# Side-chain swaps in a minibinder for a Chloroflexota DUF2281 protein

Target, a DUF2281 domain-containing protein from Chloroflexota (possibly a single domain of it): MAVAQPSVMFYEILDFLASLPTPEQIIAFKPSETLDQRLYYLLDQNQHDALTDEERSELDEFLRMNHFMNMLKIRMREKLAAS

Starting design, a 94-residue minibinder: DDDDDEELLEELKWFVSMIIEFLRRHLPSSGDKPKLKQLEQIFEKFIDNDDDDDDDNFEAILRIFLLLLRFFAKFKREEEKRRRRKEEEEEGRR

The two are predicted to dock like this:
Amino acid sequence: MAVAQPSVMFYEILDFLASLPTPEQIIAFKPSETLDQRLYYLLDQNQHDALTDEERSELDEFLRMNHFMNMLKIRMREKLAAS
Amino acid sequence: DDDDDEELLEELKWFVSMIIEFLRRHLPSSGDKPKLKQLEQIFEKFIDNDDDDDDDNFEAILRIFLLLLRFFAKFKREEEKRRRRKEEEEEGRR
């Protein structure tokens, strides 16, 4: 199969956002334990310079999605402070 | 804070592109796929236009993002309905 599948983190974040969460729910969002364990594994492999090319791509995507969610949380905190 | 808004816009554009690709691959050819293609064309117009004000561009991308979330939510409801009907047919055969 040559077609890439979406990462589990992408799907989990998309599913969460599609439920139209409140600002408070967005701020409180945490990845599932499974995703957290996967991220920890990828970070550990990176520290030991042991990532495959595919794992490197997965880690980069993971970190970018995490950054997106953190920026969204910052925006939600600002929105609540203004109200 | 202006840097934070610009960075958020870039990350939002990236996430939107990933949603569009996912939906393009998984939506049935009938139904919502032509609407998705229209949204994709609108999105590409905003990405290609570098001279727009950040505020106008951000609002447009955010509206596309929210519409795509609705497409995804509808997709999930339709998949759940198919799975539920299949389960009811299996139970009803007894």

The site lay mainly on two helical stretches of the target. One presented the hydrophobic and aromatic side chains of Phe10, Tyr11, Ile13, Leu14, Leu17 and Ala18 alongside the acidic Asp15. The other mixed nonpolar Met65, Phe68 and Met71 with polar Glu61, Arg64, His67 and Arg75. The binder's first helix reached both stretches, while its third lay mainly against the first stretch.

All structures and binding outcomes here were computed, and none was checked by experiment. Each step made its swaps in the running best, initially the starting design, and was compared with it.

## Step 1: p.Trp14Arg and p.Leu36Thr

Predicted affinity decreased sharply with p.Trp14Arg and p.Leu36Thr, and the complex could not be modelled reliably. Binder Trp14, in the first helix, had rested against target Glu61, Arg64 and Met65. Arginine may have lacked the broad surface needed there, or been repelled by target Arg64. Binder Leu36, in the second helix, had no lasting target contact, but could have mattered to the fold.

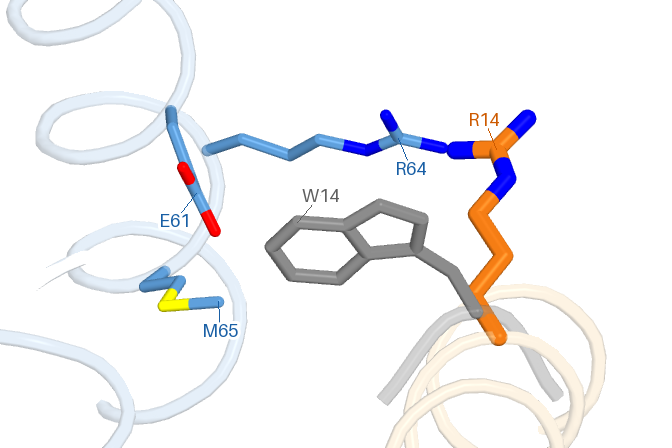
The p.Trp14Arg swap beside target Glu61, Arg64 and Met65, with the old side chain gray, the new one orange and target residues blue. Throughout, dashed lines are the polar contacts of just the one model drawn; the text counts only contacts that most of the models share.

## Step 2: p.Phe22Tyr and p.Lys76Ala

The design with p.Phe22Tyr and p.Lys76Ala was predicted to bind much more weakly. In the binder's first helix, Tyr22 kept phenylalanine's contacts with target Phe10 and Tyr11 but lost Pro6. In its third, Ala76 gave up lysine's salt bridge to target Asp15. Either the added hydroxyl or the missing charge could have been costly.

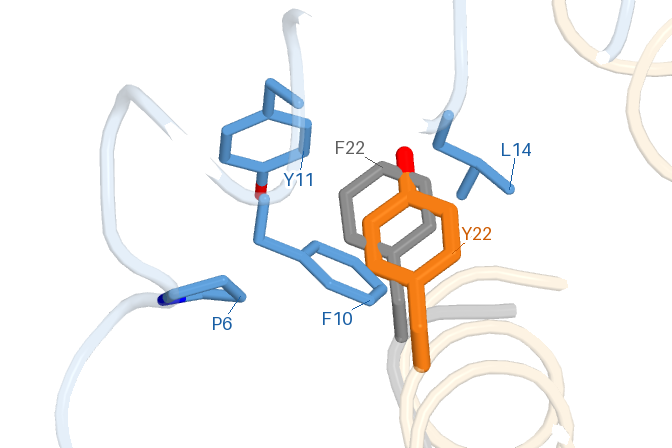
The p.Phe22Tyr swap with target Pro6, Phe10, Tyr11 and Leu14.

## Step 3: p.Glu7Leu and p.Phe72Asp

Combining p.Glu7Leu and p.Phe72Asp caused a large decrease in predicted affinity and left the binder's placement uncertain. Binder Glu7, in the first helix, had hydrogen-bonded to target His67, which a leucine side chain cannot do. Binder Phe72, in the third, had covered target Tyr11, Leu14, Asp15 and Ala18. Aspartate presumably both uncovered that patch and repelled Asp15.

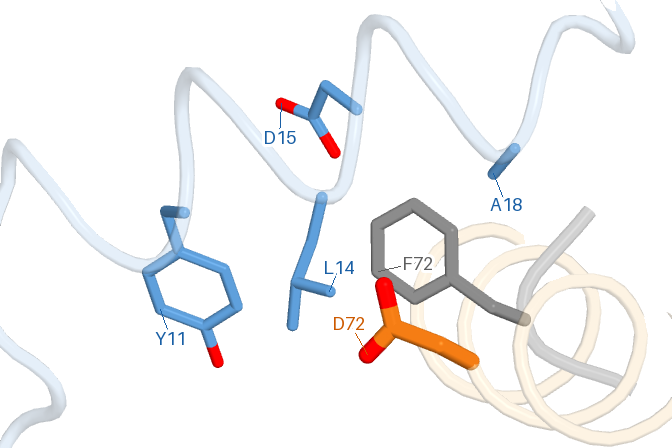
The p.Phe72Asp swap near target Tyr11, Leu14, Asp15 and Ala18.

## Step 4: p.Glu11Ser and p.Phe15Leu

With p.Glu11Ser and p.Phe15Leu, both in the first helix, the binder was predicted to bind far more weakly. Serine touched only target Phe68, losing glutamate's salt bridge to Arg64 and its contact with His67. Binder Phe15 had bridged target Phe10, Ile13, Leu14, Leu17 and Phe68, whereas leucine reached just Met65 and Phe68. The smaller side chains probably underfilled the middle of the site.

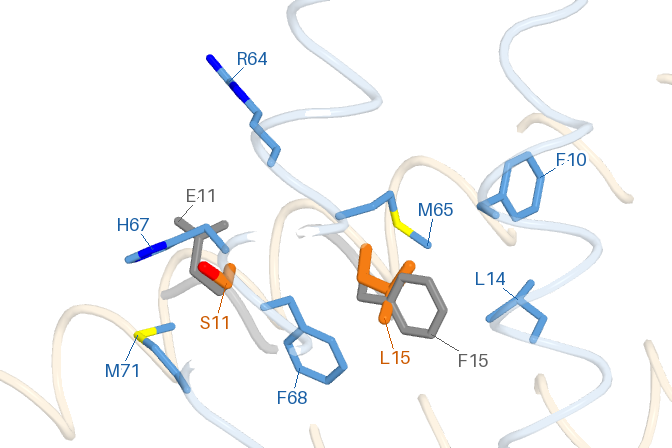
The p.Phe15Leu and p.Glu11Ser swaps among target Phe10, Leu14, Arg64, Met65, His67, Phe68 and Met71.

## Step 5: p.Glu7Arg and p.Glu11Arg

The charge reversals p.Glu7Arg and p.Glu11Arg decreased predicted affinity greatly, and no dependable binding mode emerged. The binder's glutamates had paired with target His67 and Arg64, respectively. Placing positive charges opposite those residues plausibly turned attraction into repulsion.

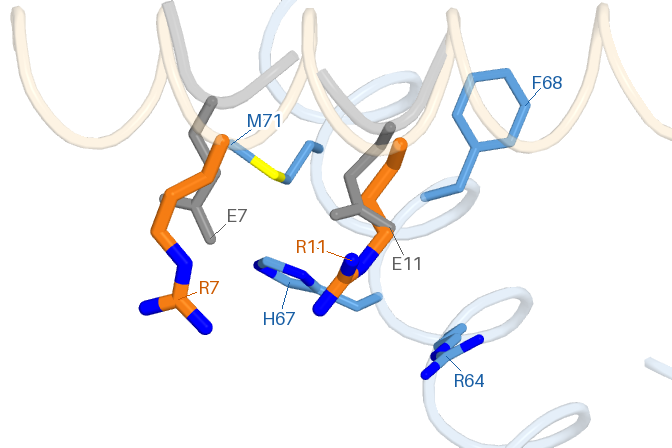
The p.Glu11Arg and p.Glu7Arg swaps with target Arg64, His67, Phe68 and Met71.

## Step 6: p.Glu7Lys and p.Phe22His

After p.Glu7Lys and p.Phe22His, predicted affinity decreased steeply. Binder Lys7 still lay against target Met71 but lost the hydrogen bond to His67. Binder His22 only grazed target Pro6 and Tyr11 and left Phe10, suggesting that a smaller, polar ring suited this patch poorly.

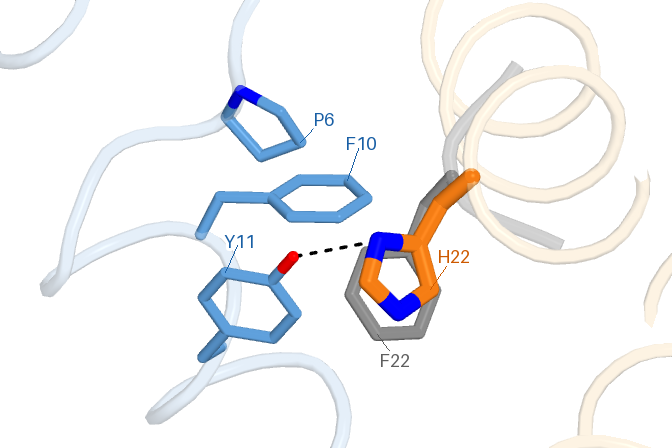
The p.Phe22His swap beside target Pro6, Phe10 and Tyr11.

## Step 7: p.Leu69Met and p.Phe72Val

The third-helix pair p.Leu69Met and p.Phe72Val was predicted to bind much more weakly. Binder Met69 kept leucine's contacts with target Leu17 and Ala18 and added Leu14. Binder Val72, however, retained only target Leu14, losing Tyr11, Asp15 and Ala18. Methionine's extra reach apparently could not replace the ring's coverage.

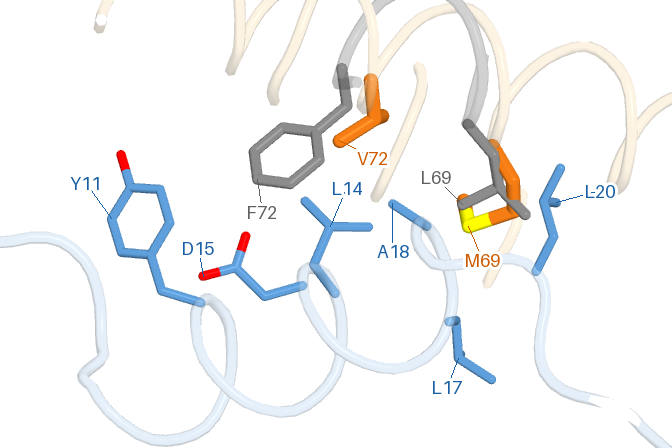
The p.Leu69Met and p.Phe72Val swaps with target Tyr11, Leu14, Asp15, Leu17, Ala18 and Leu20.

## Step 8: p.Phe65Trp and p.Lys76Val

Introducing p.Phe65Trp and p.Lys76Val into the third helix brought a large decrease in predicted affinity, with no trustworthy model of the complex. Binder Phe65 had only brushed target Leu17, though tryptophan may still have been too bulky there. Valine at binder position 76 could not keep the salt bridge to target Asp15.

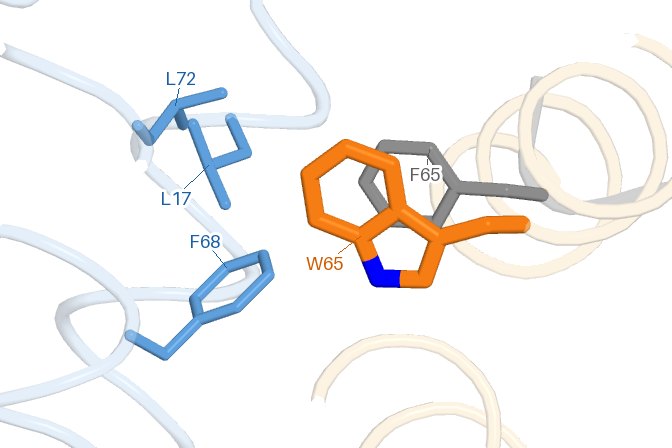
The p.Phe65Trp swap near target Leu17, Phe68 and Leu72.

## Step 9: p.Glu11Leu and p.Leu69Tyr

The binder carrying p.Glu11Leu and p.Leu69Tyr was predicted to bind far more weakly. Its Leu11 lay against target His67, Phe68 and Met71 but had no salt bridge to Arg64. Its Tyr69 traded target Leu17 for Leu14 and a hydrogen bond to Asp15. Meanwhile binder Trp14, Phe15 and Phe22 lost target Glu61, Phe68 and Phe10, respectively, so the new contacts may have come at the expense of the overall fit.

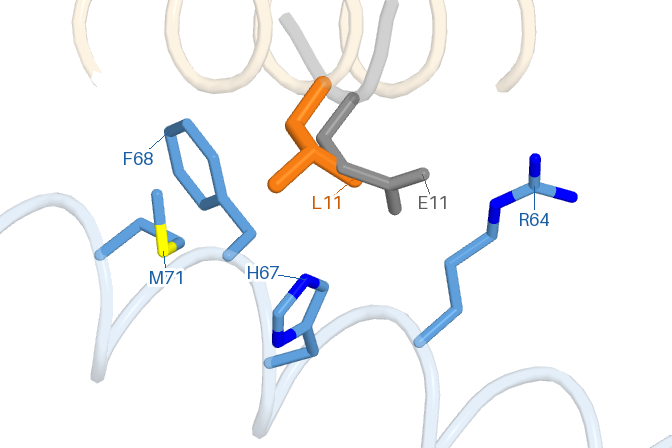
The p.Glu11Leu swap with target Arg64, His67, Phe68 and Met71.

## Step 10: p.Phe15Tyr and p.Phe22Tyr

Predicted affinity decreased sharply with p.Phe15Tyr and p.Phe22Tyr, and the binder's position could not be established. Each swap only added a hydroxyl. Binder Phe15, though, had been surrounded by nonpolar target residues, where a hydroxyl would probably lack both room and a partner. Tyrosine at binder position 22 had also accompanied the decrease in step 2.

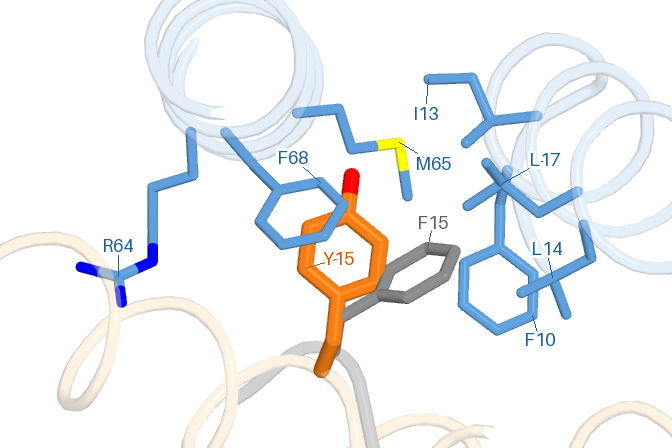
The p.Phe15Tyr swap among target Phe10, Ile13, Leu14, Leu17, Arg64, Met65 and Phe68.

## Step 11: p.Phe22Met and p.Leu69Phe

Although p.Phe22Met and p.Leu69Phe kept both positions hydrophobic, predicted affinity decreased greatly and the modelled complex was unreliable. Shape may have mattered. Flexible methionine replaced a flat ring against target Pro6, Phe10 and Tyr11, while a ring replaced compact leucine against target Leu17 and Ala18.

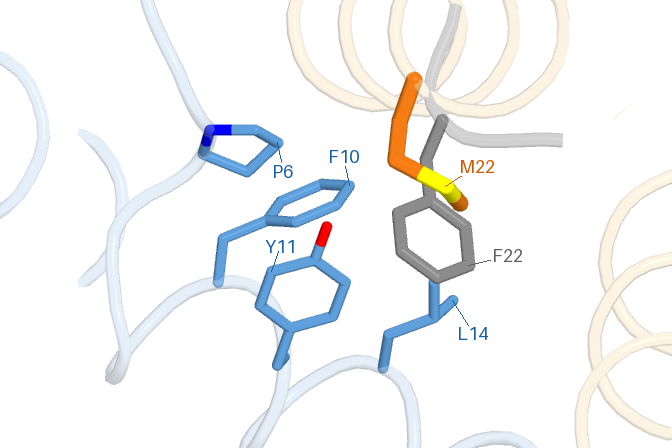
The p.Phe22Met swap with target Pro6, Phe10, Tyr11 and Leu14.

## Step 12: p.Phe65Thr and p.Phe72Tyr

The design with p.Phe65Thr and p.Phe72Tyr was predicted to bind more weakly. Binder Tyr72 gained a hydrogen bond to target Asp15 and kept Leu14 and Ala18, but lost Tyr11. Binder Thr65 made no lasting target contact, and binder Phe22 slipped off target Pro6 and Phe10. These losses may have outweighed the new bond. The starting design remained the running best.

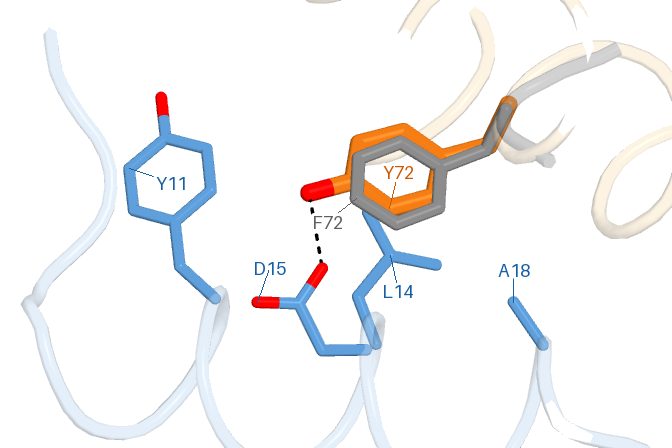
The p.Phe72Tyr swap beside target Tyr11, Leu14, Asp15 and Ala18.

## Step 13: p.Phe58Val and p.Glu59Asp

Predicted affinity increased with p.Phe58Val and p.Glu59Asp, and both third-helix swaps were carried into the new running best. Binder position 58 only skimmed target Arg75 before and after, and position 59 had no lasting contact in either form. Elsewhere, binder Phe15 gained target Met65, binder Leu8 and Glu11 lost target Phe68, and binder Trp14 lost target Glu61. These contacts did not explain the gain.

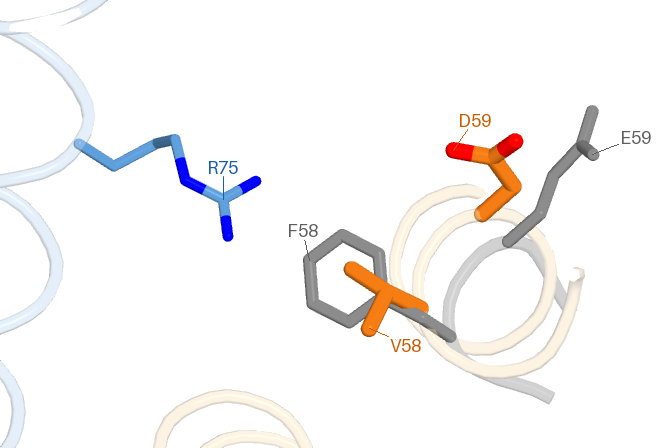
The p.Phe58Val and p.Glu59Asp swaps near target Arg75.

## Step 14: p.Met18Lys and p.Phe72Tyr

Adding p.Met18Lys and p.Phe72Tyr to that running best decreased predicted affinity. Binder Tyr72 again hydrogen-bonded to target Asp15. In the first helix, Lys18 formed a salt bridge with target Glu61 and kept Phe10, but lost methionine's contact with Met65. A charge may have been a poor trade for nonpolar packing there.

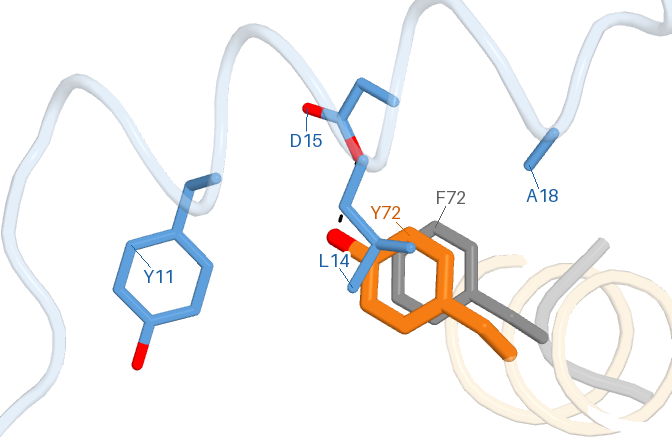
The p.Phe72Tyr swap with target Tyr11, Leu14, Asp15 and Ala18.

## Step 15: p.Asp4Gly and p.Phe72Tyr

With p.Asp4Gly and p.Phe72Tyr, the binder was predicted to bind more weakly. Its Tyr72 made the same hydrogen bond to target Asp15, while its Lys76 lost the salt bridge to that residue. Binder Asp4 had scarcely met target Met71, and glycine only grazed Met71 and Arg75. Glycine might have loosened the start of the first helix, but the contacts left the cause unclear.

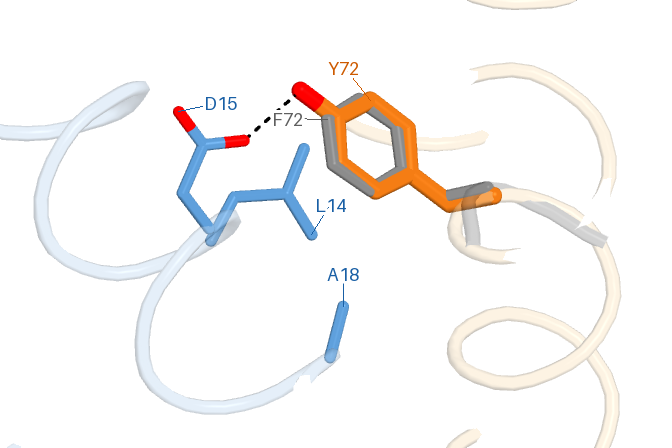
The p.Phe72Tyr swap against target Leu14, Asp15 and Ala18.

## Step 16: p.Ile19Val and p.Phe72Tyr

The combination of p.Ile19Val and p.Phe72Tyr was predicted to bind more tightly, and both swaps entered the running best. Binder Val19, in the first helix, kept isoleucine's contacts with target Phe10 and Leu14. Binder Tyr72 preserved the packing on target Leu14 and Ala18 and added the hydrogen bond to Asp15. Binder Glu11 also regained target Phe68. The smaller valine may have let the helices settle, but neither swap was tried alone, and tyrosine's earlier pairings had all decreased predicted affinity.

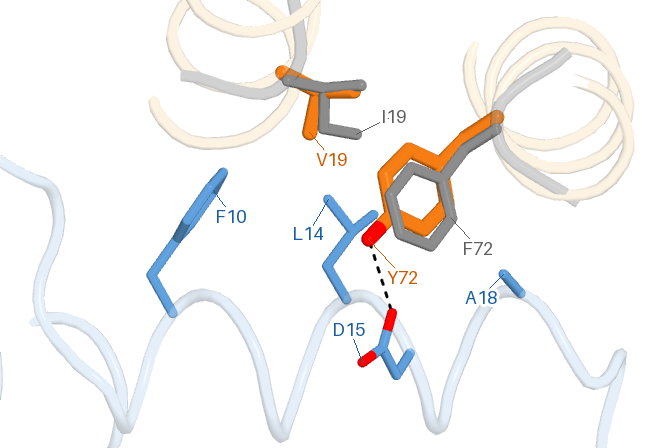
The p.Phe72Tyr and p.Ile19Val swaps with target Phe10, Leu14, Asp15 and Ala18.

## Step 17: p.Glu11Asp and p.Glu40Lys

Predicted affinity decreased after p.Glu11Asp and p.Glu40Lys. Binder Asp11 kept the salt bridge to target Arg64 and the contact with Phe68, and formed hydrogen bonds to His67 and the Phe68 backbone. Binder position 40, in the second helix, stayed clear of the target. The contacts offered no clear explanation, though aspartate's shorter reach or the charge reversal could have contributed.

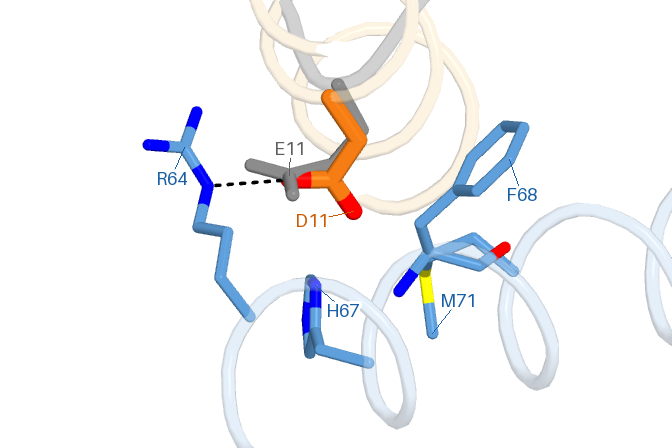
The p.Glu11Asp swap beside target Arg64, His67, Phe68 and Met71.

## Step 18: p.Phe65Ser and p.Tyr72Glu

The design with p.Phe65Ser and p.Tyr72Glu was predicted to bind much more weakly. Binder Phe65 had by then settled against target Leu17 and Phe68, and serine reached neither. Binder Glu72 kept target Leu14 but lost Ala18, and put a negative charge beside Asp15 where tyrosine had offered a hydrogen bond. Lost packing and repulsion probably both contributed.

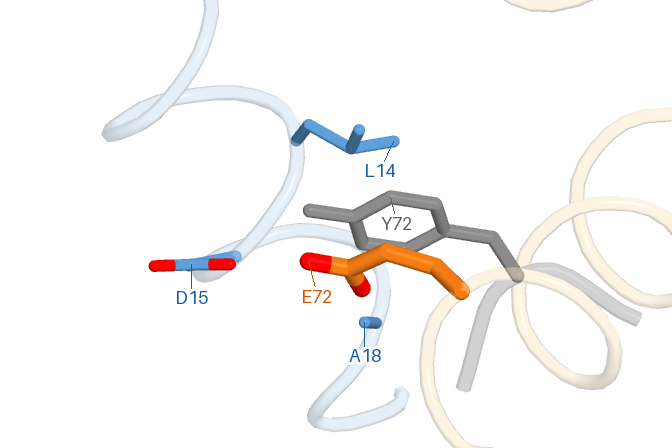
The p.Tyr72Glu swap near target Leu14, Asp15 and Ala18.

## Step 19: p.Leu12Phe and p.Arg25Ile

The first-helix swaps p.Leu12Phe and p.Arg25Ile produced a large decrease in predicted affinity. Binder Phe12 kept target Phe68 and added Leu72, while binder Ile25 lost arginine's faint contact with target Val3. Binder Phe65 also came off target Phe68, and binder Met18 off target Met65, hinting that the larger ring disturbed the surrounding packing.

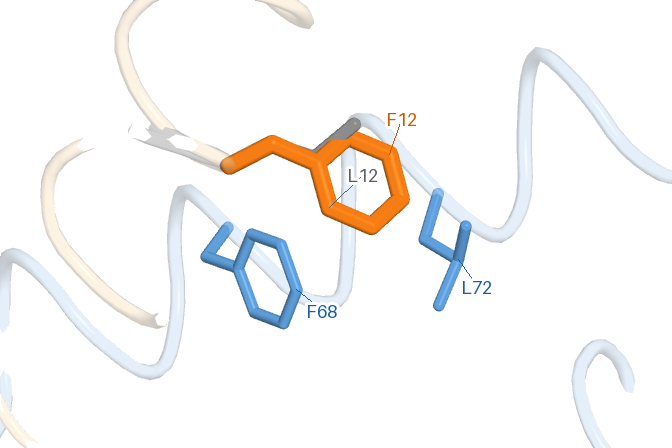
The p.Leu12Phe swap with target Phe68 and Leu72.

## The final design

The best design overall came from step 16 and carried p.Ile19Val, p.Phe58Val, p.Glu59Asp and p.Phe72Tyr. It was predicted to bind more tightly than the starting design, with a confidently modelled interface.

Final sequence: DDDDDEELLEELKWFVSMVIEFLRRHLPSSGDKPKLKQLEQIFEKFIDNDDDDDDDNVDAILRIFLLLLRFYAKFKREEEKRRRRKEEEEEGRR

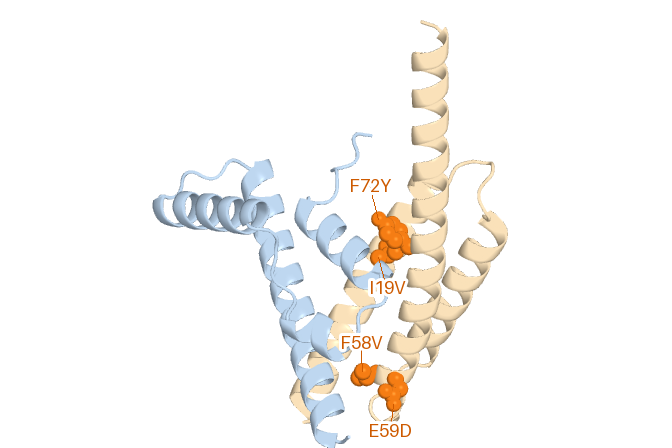
The whole final complex, with the target pale blue, the binder pale orange and the side chains that differ from the start as orange spheres.

## What this target wants from a binder

Because swaps always came in pairs, preferences at single positions were inferences. The predictions favored a closely fitted hydrophobic center, with binder Phe15 spanning target Phe10, Ile13, Leu14, Met65 and Phe68. Around it, binder Leu12 and Phe65 met target Phe68, binder Trp14 and Met18 covered target Met65, and binder Val19 met target Phe10 and Leu14. Phenylalanine was favored at binder position 22, against target Tyr11, and leucine at 69, against target Leu17 and Ala18. Binder position 72 appeared to need an aromatic ring, with tyrosine able to hydrogen-bond to target Asp15, though its benefit depended on the accompanying swap.

At the rim, the predictions favored acidic binder residues facing the target's arginines. Binder Glu11 paired with target Arg64, and in the final model binder Asp5 and Asp59 paired with target Arg75, against which binder Leu8 and Val58 also rested. Binder Glu7, beside target Met71, was likewise best retained.

The predictions argued against positive charge at binder positions 7, 11, 14 and 18, and against an acid at 72, opposite target Asp15. They also disfavored shrinking or hydroxylating binder Phe15, enlarging binder Leu12 or Leu69, and replacing binder Phe65 with a bulkier or a small polar residue. A new hydrogen bond or salt bridge was no assurance of higher predicted affinity, particularly when existing packing was lost.